# Mutating a nanobody against a Psychroflexus protein, step by step

The target is the sporulation related domain-containing protein from Psychroflexus, or possibly one domain of it.

Target sequence: MKFKLLTIVLIGFNFCFSQHKIEGEKLKLTEDLLNLKAELVKSYQLKSTYRIQLFSGSLDAAQVTENNYMDSELDYKGFIHYEAPNYKFWVGNFKTRLEADRAYLEIREFFPNALVFRPGR

Starting nanobody, numbered sequentially along the chain: QVQLQESGGGLVQAGGSLRLSCAASGHTRSLKGMGWFRQAPGKEREFVGAIDLKDGSTSYADSVKDRFTISRDNAKNTVYLEMNNLKPEDTAVYYCAAGPLNNNGKLYEEAVFYWGQGTQVTVSS

Predicted structure:
């Protein structure tokens, strides 16, 4: 009776450890899939994102463009981005082309050389 | 779309005076600055002067300061360059330009949005 009870407890204990190990492996696989999904969504967002370029050329001319943009009533965030050999002034971060086109119509009233594009190539 | 049309160029004696005009047409309400560049034979195009279309402030290249004056007529969308005490070295093609202004109130050639066709000014000795 004692040995059969000890054997049942040992088998149950080993089964419990085996179930815990399997749950640990499922949890790790789930974390890996979530990380992969996050990286795929980030990559897709970069490809789907639209910006508007207001200038490309020398740093001084990009800064002139930036300063005039800051004086405008336009609310889109802008920044200077370096892509050798040019300094570019970019505004906005739009998830759809329609949103970018709406902003473009507003922006081109003040910046006639504005260009809608997608970075990440 | 903005079109710029210069007028008033010609031949003048050294020490004389000349007035250039630049008429802007089209969608002009968004223009920040207007002014002039000039290009002498064999030289690079250089800034002459500009006016801020919002506050009326003016700026000039050192070589023309105190001799040249920029003014505007908002009713006609026209900017003027009055050139006094002209010298042979002022001989150039004068170009009207419109675009953003830097912190010193100058047009930056690389950032200009619109150019005129140019008008010849010749100063004889």
């Amino acid at each position: 009776m004692k040995f059969k009870l000890l054997t049942i407890v040992l088998i149950g204990f080993n089964f419990c450890f085996s179930q815990h190990k399997i749950e640990g492996e499922k949890l790790k696989l789930t974390e890996d899939l979530l990380n992969l999904k996050a990286e795929l969504v980030k990559s897709y967002q970069l490809k789907s994102t639209y910006r508007i370029q207001l200038f490309s050329g020398s740093l001084d001319a990009a800064q002139v463009t930036e300063n005039n943009y800051m004086d405008s009533e336009l609310d889109y965030k802008g920044f200077i981005h370096y892509e050798a050999p040019n300094y570019k002034f970019w505004v906005g971060n739009f998830k759809t082309r329609l949103e970018a086109d709406r902003a473009y119509l507003e922006i081109r009233e003040f910046f006639p050389n504005a260009l809608v594009f997608r970075p990440g190539r | 779309q903005v079109q710029l049309q210069e007028s008033g160029g010609g031949l003048v004696q050294a020490g004389g005076s000349l007035r250039l005009s630049c008429a802007a047409s089209g969608h002009t309400r968004s223009l920040k600055g207007m002014g002039w560049f000039r290009q002498a034979p064999g030289k690079e195009r250089e800034f002459v002067g500009a006016i801020d279309l919002k506050d009326g402030s003016t700026s000039y290249a050192d070589s023309v300061k105190d001799r040249f004056t920029i003014s505007r007529d908002n009713a006609k969308n026209t900017v003027y360059l009055e050139m006094n005490n002209l010298k042979p070295e002022d001989t150039a093609v004068y170009y009207c330009a419109a675009g953003p202004l830097n912190n010193n109130g100058k047009l930056y050639e690389e950032a200009v949005f619109y150019w005129g066709q140019g008008t010849q000014v010749t100063v004889s000795s």

Nothing here was tested in the laboratory: the structures and all effects on binding are a model's predictions.

## 1. Asn104Ser

The first mutation was Asn104Ser, in CDR3 of the nanobody. In the parent sequence, Asn104 had no steady contact with the target.

When Asn104Ser was put into the binder, predicted affinity for the target held about level. Ser104 made no steady contact either. Exchanging one small polar side chain for another away from the interface probably changed little that mattered. The parent sequence stayed as it was.

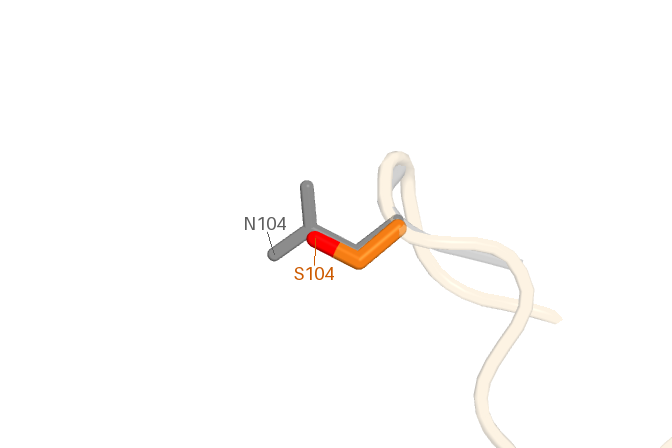
Close-up of Asn104Ser, with the old side chain in gray and the new one in orange; no target residue is close enough to be drawn. Only one of the repeated predictions is pictured each time, with dashes for its possible hydrogen bonds; some don't hold up in repeat predictions, and the text doesn't count them.

## 2. Lys32Ser

The next mutation, Lys32Ser, was in CDR1. Lys32 of the parent sequence made only marginal contact with the target's Asn68.

What Lys32Ser produced, where the target is concerned, was weaker predicted binding. Ser32 touched Asn68 just as lightly, while the binder's Glu110 lost its packing against the target's Ser58. The shorter side chain probably offered less to the target at this position. The mutation was not kept.

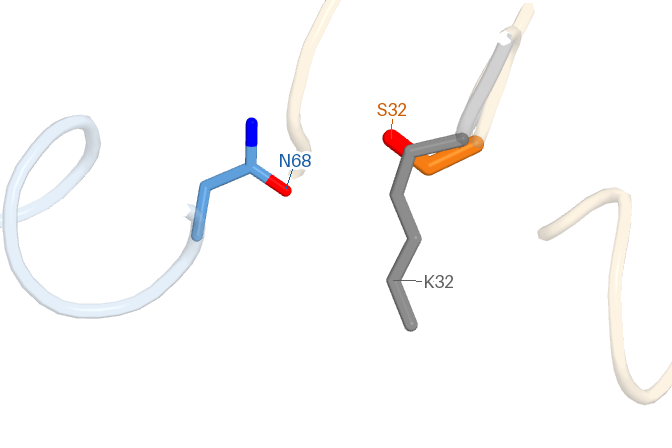
Close-up of Lys32Ser, with the target's Asn68 in blue.

## 3. Phe113Asn

Phe113, late in CDR3, packed against Phe111 and Pro112 of the target. Phe113Asn replaced this large aromatic side chain with a small polar one.

The Phe113Asn form of the binder was predicted to grip the target far less tightly. The model could not place this mutant reliably, so its new contacts cannot be read. A likely reason is that asparagine is a poor substitute for an aromatic ring facing phenylalanine and proline. Phe113 remained in the parent sequence.

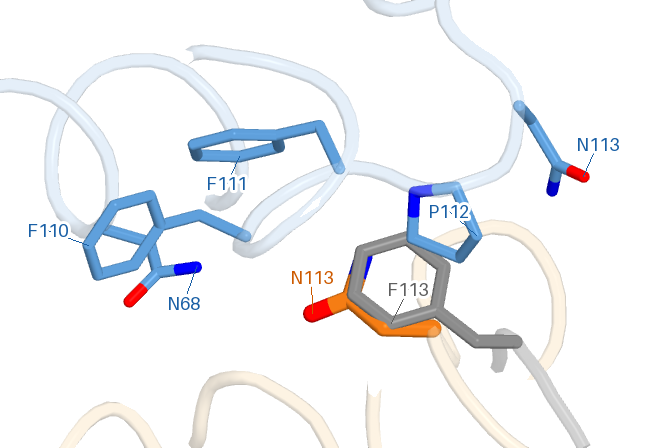
Close-up of Phe113Asn, with the target's Asn68, Phe110, Phe111, Pro112 and Asn113 in blue.

## 4. Pro100Val

Pro100Val was made in CDR3, where Pro100 packed against the target's Val64 and Asn68.

The Pro100Val variant was scored against the parent sequence, and its predicted binding was judged worse. Val100 still packed against Val64 and Asn68, but Glu110 of the binder no longer packed against the target's Ser58. The direct contacts at position 100 therefore do not explain the result. Proline was retained.

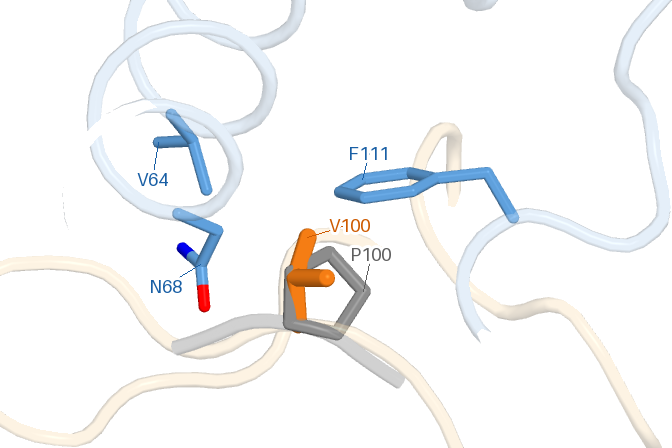
Close-up of Pro100Val, with the target's Val64, Asn68 and Phe111 in blue.

## 5. Phe113Arg

Position 113 was mutated again, this time as Phe113Arg. The parent residue was still Phe113, packed against the target's Phe111 and Pro112. Arginine is long like phenylalanine, but charged.

The predicted affinity of the Phe113Arg variant, set against the parent sequence, came out far behind. Once more the model gave no trustworthy placement, so no new contacts can be described. Putting a positive charge where an aromatic ring had met a greasy surface was probably costly. The parent sequence did not change.

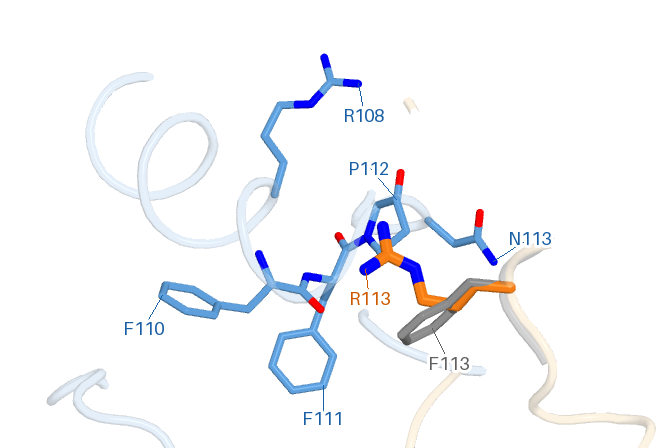
Close-up of Phe113Arg, laid onto the earlier design's pose, with the target's Arg108, Phe110, Phe111, Pro112 and Asn113 in blue.

## 6. Leu101Phe

Leu101, in CDR3, met the target through its backbone, which hydrogen-bonded to Asn68. Leu101Phe left the backbone in place but enlarged the side chain.

When Leu101Phe was put into the binder, predicted affinity for the target fell sharply. The model did not settle on a dependable pose, so the fate of the hydrogen bond is unknown. The added bulk of phenylalanine may have been hard to accommodate. Leu101 stayed.

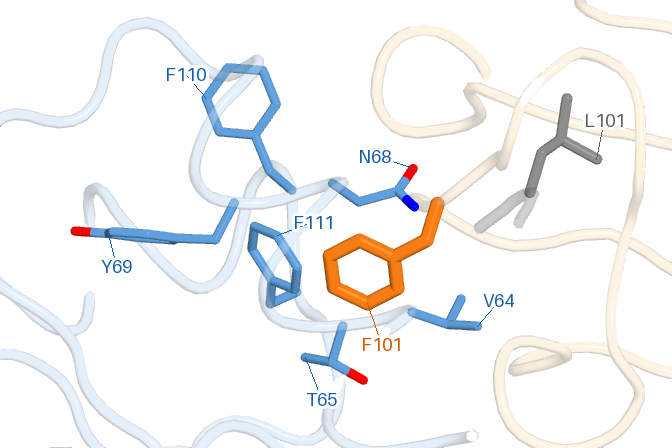
Close-up of Leu101Phe, laid onto the earlier design's pose, with the target's Val64, Thr65, Asn68, Tyr69, Phe110 and Phe111 in blue.

## 7. Leu101Val

The same residue was then mutated to valine. Leu101Val kept a hydrophobic side chain but made it smaller; the parent residue's contact was still the backbone hydrogen bond to the target's Asn68.

What Leu101Val produced, where the target is concerned, was tighter predicted binding. The backbone of Val101 kept the hydrogen bond to Asn68, and the binder's Ala111 now packed against the target's Phe55. The smaller side chain may have let neighboring parts of CDR3 sit better. Val101 was carried forward into the parent sequence.

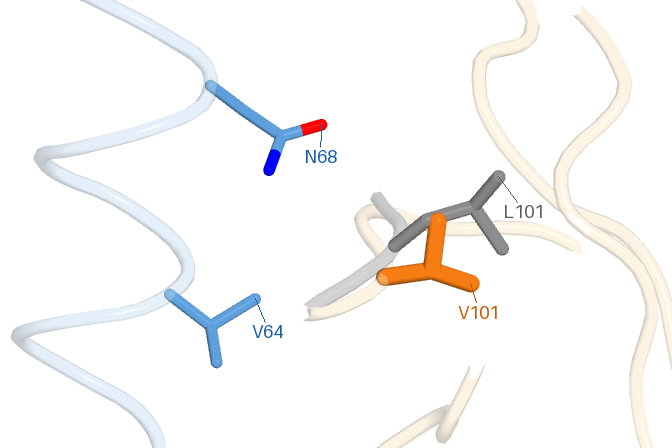
Close-up of Leu101Val, with the target's Val64 and Asn68 in blue.

## 8. Tyr108Thr

In CDR3, Tyr108 packed against Asp60, Ala61 and Val64 of the target. Tyr108Thr replaced its large aromatic side chain with a much smaller one.

The Tyr108Thr form of the binder was predicted to grip the target about as tightly as before. Thr108 packed only against Ala61. Elsewhere, the binder's Lys32 gained a hydrogen bond to Asn68, while the Val101 backbone bond to Asn68 and the packing of Ala111 against Phe55 were lost. That new bond may have offset some of the losses, but the contacts do not settle the matter. The parent sequence kept Tyr108.

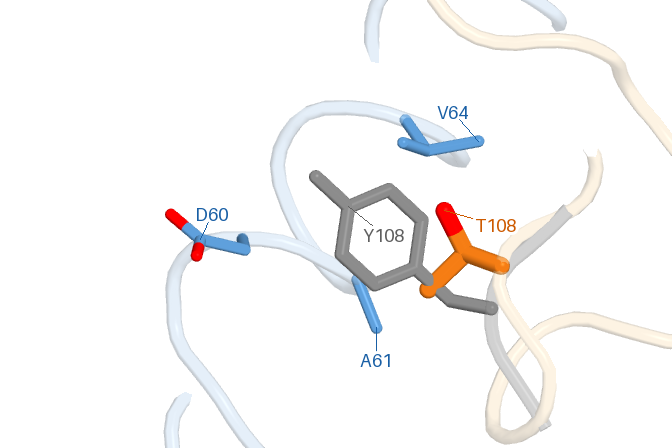
Close-up of Tyr108Thr, with the target's Asp60, Ala61 and Val64 in blue.

## 9. Pro100His

Pro100His returned to position 100, where proline packed against the target's Val64 and Asn68. Histidine is larger and can form hydrogen bonds through its side chain.

The Pro100His variant was scored against the parent sequence, and its predicted binding was judged worse. His100 packed against Asn68 and Phe111, and its side chain hydrogen-bonded to the backbone of Phe110. However, contact with Val64 disappeared, as did the packing of Ala111 against Phe55 and of Phe113 against Phe111. The new polar contact apparently did not make up for the lost packing. Pro100 stayed in place.

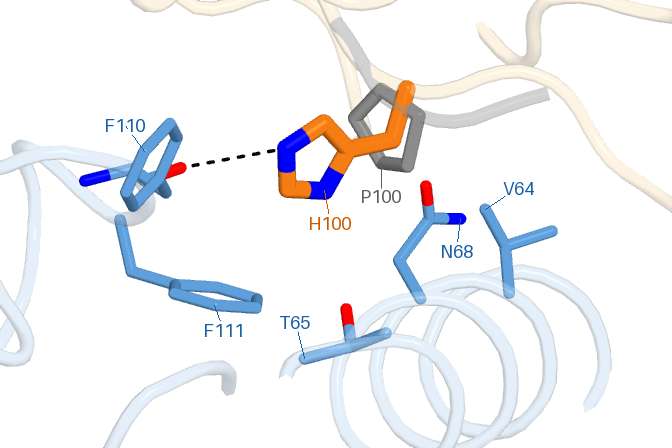
Close-up of Pro100His, with the target's Val64, Thr65, Asn68, Phe110 and Phe111 in blue.

## 10. Tyr114Trp

Tyr114, at the end of CDR3, packed against the target's Pro112. Tyr114Trp exchanged one aromatic side chain for a larger one.

The predicted affinity of the Tyr114Trp variant, set against the parent sequence, came out about even. Trp114 still packed against Pro112. Lys32 of the binder gained packing against Asn68, while the Val101 backbone bond to Asn68 and the contact between Ala111 and Phe55 were lost. Either aromatic ring probably suits the proline. The mutation was not adopted.

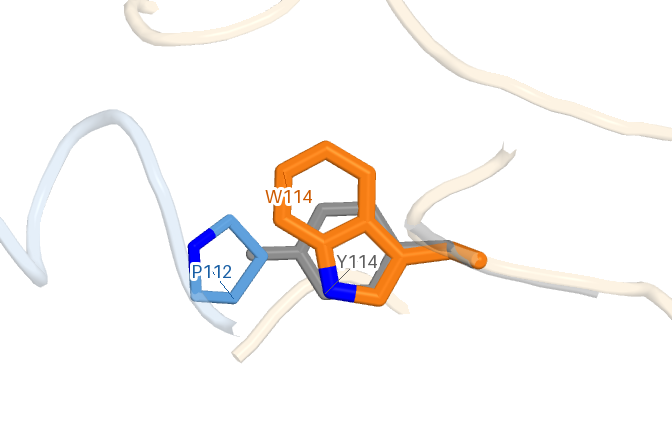
Close-up of Tyr114Trp, with the target's Pro112 in blue.

## 11. Phe113Ala

Phe113Ala cut the side chain at position 113 down to a single methyl group. In the parent sequence, Phe113 still packed against the target's Phe111 and Pro112.

When Phe113Ala was put into the binder, predicted affinity for the target fell sharply. Ala113 reached Pro112 but not Phe111, although Lys32 gained packing against Asn68. Alanine is probably too small to fill phenylalanine's place. The parent sequence was unchanged.

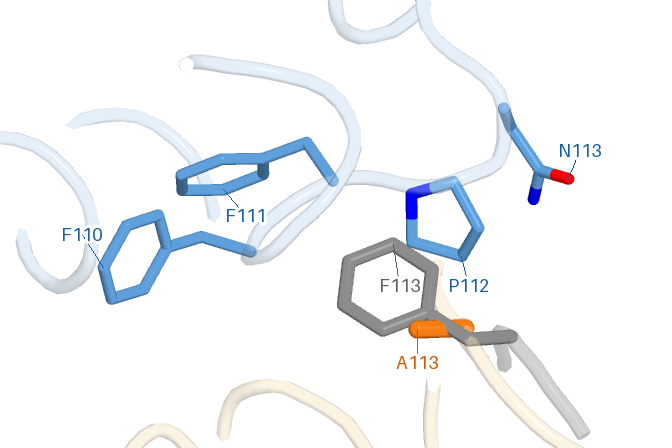
Close-up of Phe113Ala, with the target's Phe110, Phe111, Pro112 and Asn113 in blue.

## 12. Pro100Ala

Next came Pro100Ala, a reduction in size at the residue that packed against the target's Val64 and Asn68.

What Pro100Ala produced, where the target is concerned, was weaker predicted binding. Ala100 kept its packing against Asn68 but lost Val64, and the binder's Ala111 came away from Phe55. The smaller side chain probably covered less of the target. Proline remained.

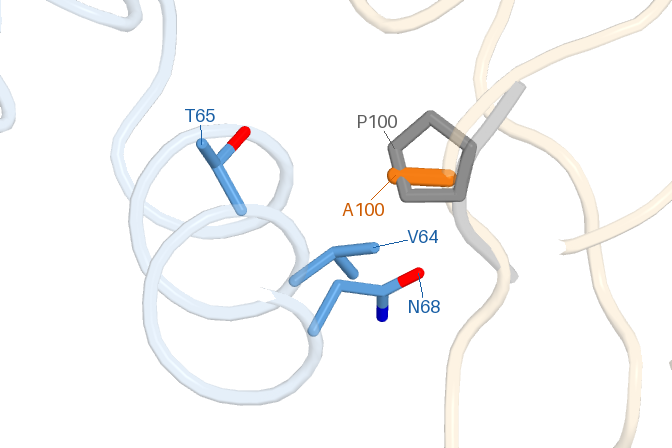
Close-up of Pro100Ala, with the target's Val64, Thr65 and Asn68 in blue.

## 13. Phe113Met

Phe113Met kept position 113 large and hydrophobic but removed the aromatic ring that had packed against the target's Phe111 and Pro112.

The Phe113Met form of the binder was predicted to grip the target less tightly. Met113 still packed against both residues, but the Val101 backbone bond to Asn68 and the packing of Ala111 against Phe55 were gone. Methionine may lack something that the flat aromatic ring provides. Phe113 was kept.

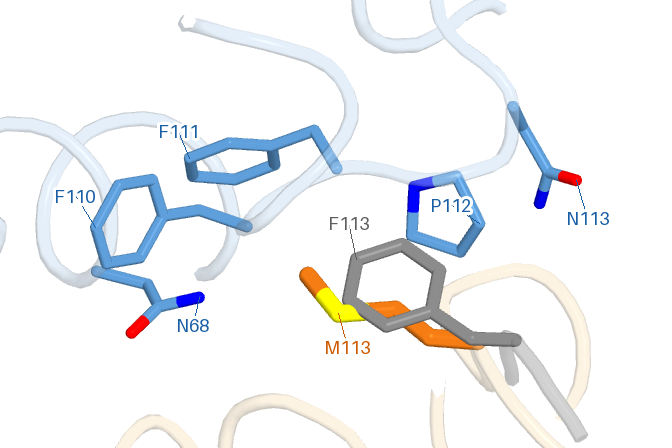
Close-up of Phe113Met, with the target's Asn68, Phe110, Phe111, Pro112 and Asn113 in blue.

## 14. Ser30Ile

Ser30, in CDR1, packed against the target's Phe110, and its side chain hydrogen-bonded to the backbone of Glu109. Ser30Ile offered a larger, greasy side chain that cannot form that bond.

The Ser30Ile variant was scored against the parent sequence, and its predicted binding was judged about equivalent. Ile30 packed against Phe110, but the hydrogen bond to Glu109 was lost. Greater hydrophobic surface may have compensated for the missing bond. Ser30 stayed in the parent sequence.

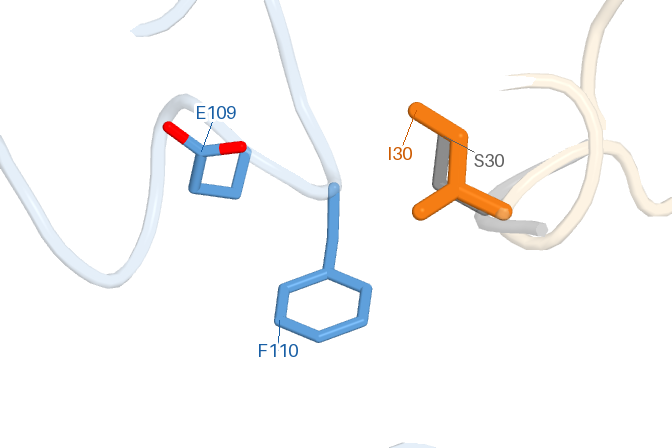
Close-up of Ser30Ile, with the target's Glu109 and Phe110 in blue.

## 15. Lys32Phe

Position 32 in CDR1 was revisited with Lys32Phe. In the current parent sequence, the side chain of Lys32 hydrogen-bonded to the backbone of the target's Asn68. The mutation replaced a flexible, charged side chain with an aromatic one.

The predicted affinity of the Lys32Phe variant, set against the parent sequence, came out ahead. Phe32 packed against Asn68, Phe110 and Phe111. Nearby, the binder's Arg29 packed against Phe110 and formed a salt bridge with Glu109, and Ser30 packed against Pro112. An aromatic side chain probably suits the two target phenylalanines better than lysine does. Phe32 joined Val101 in the parent sequence.

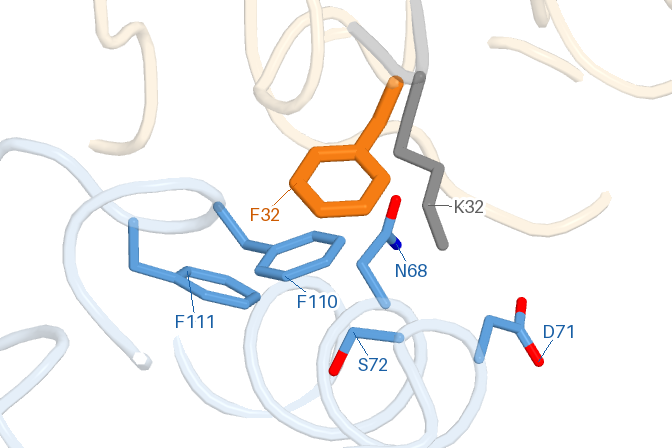
Close-up of Lys32Phe, with the target's Asn68, Asp71, Ser72, Phe110 and Phe111 in blue.

## 16. Pro100Ile

Pro100Ile put a larger hydrophobic side chain where proline packed against the target's Val64 and Asn68.

When Pro100Ile was put into the binder, predicted affinity for the target fell sharply. Ile100 packed against Val64, Asn68 and also Phe111, and the binder's Asn102 gained packing against Val64. Against this, the salt bridge between Arg29 and Glu109 was lost, as was the packing of Glu110 against Ser58. Losing that pairing of opposite charges may have contributed, though the contacts do not fully explain so large a drop. Pro100 was retained.

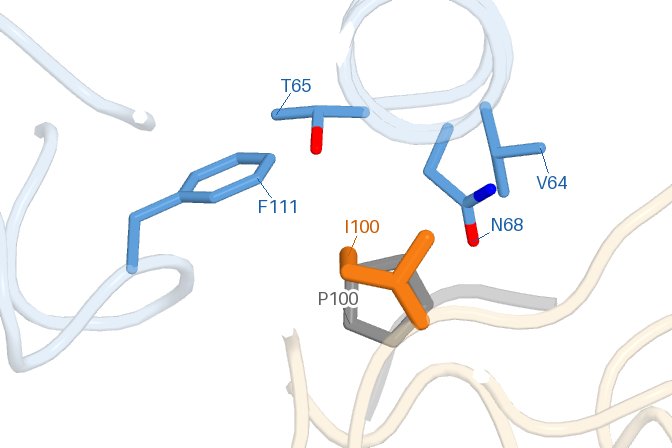
Close-up of Pro100Ile, with the target's Val64, Thr65, Asn68 and Phe111 in blue.

## 17. Asn102Ser

Asn102, in CDR3, only grazed the target's Val64. Asn102Ser made this polar side chain smaller.

What Asn102Ser produced, where the target is concerned, was tighter predicted binding. Ser102 grazed Val64 much as asparagine had, so the contacts do not explain the gain. Ser102 was added to the parent sequence.

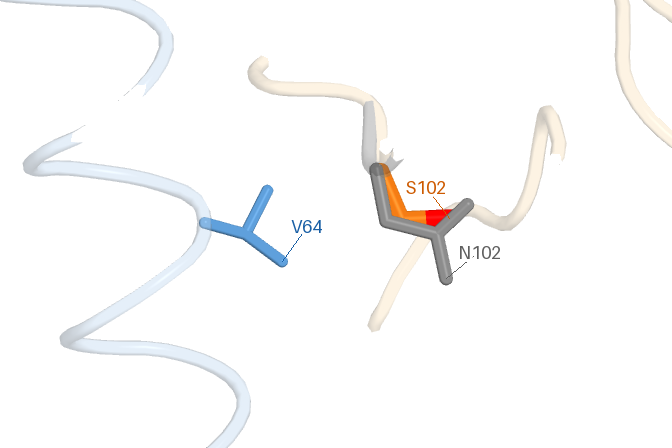
Close-up of Asn102Ser, with the target's Val64 in blue.

## The final design

The best design overall carried Leu101Val, Lys32Phe and Asn102Ser, and was predicted to bind far better than the starting nanobody.

Final sequence: QVQLQESGGGLVQAGGSLRLSCAASGHTRSLFGMGWFRQAPGKEREFVGAIDLKDGSTSYADSVKDRFTISRDNAKNTVYLEMNNLKPEDTAVYYCAAGPVSNNGKLYEEAVFYWGQGTQVTVSS

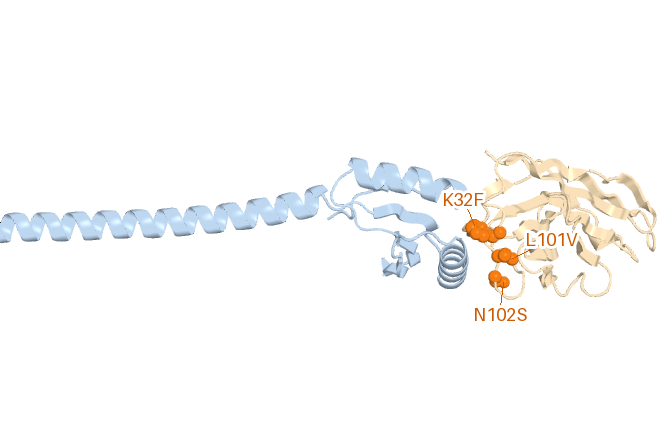
The whole final complex, with the target in pale blue, the binder in pale orange, and the side chains that differ from the start as orange spheres.

## What this target wants from a binder

The predictions favor aromatic side chains against the target's Phe110, Phe111 and Pro112. Position 113 was the clearest case: asparagine, arginine and alanine were each predicted to be far worse than phenylalanine, and methionine was also worse despite keeping the same direct contacts. Position 32 favored phenylalanine over lysine, and lysine over serine. At position 114, tyrosine and tryptophan were about equal.

Near Val64 and Asn68, the predictions favored proline at position 100. Valine, histidine, alanine and isoleucine all did worse, even when they kept or added contacts, so contact alone is a poor guide there. Position 101 favored compact valine over leucine, with bulky phenylalanine far behind. Serine was preferred to asparagine at position 102, for reasons the contacts do not show.

Some positions were more tolerant. Ser30Ile and Tyr108Thr left predicted binding about level, as did Asn104Ser, away from the interface. Arg29, Glu110 and Ala111 also touched the target in the final model, with Arg29 pairing with Glu109 and Glu110 hydrogen-bonding to Ser58, but none was mutated, so their individual importance remains untested.

The predictions therefore advise against small, polar or charged replacements at position 113, extra bulk at position 101, and any of the tested substitutions for Pro100.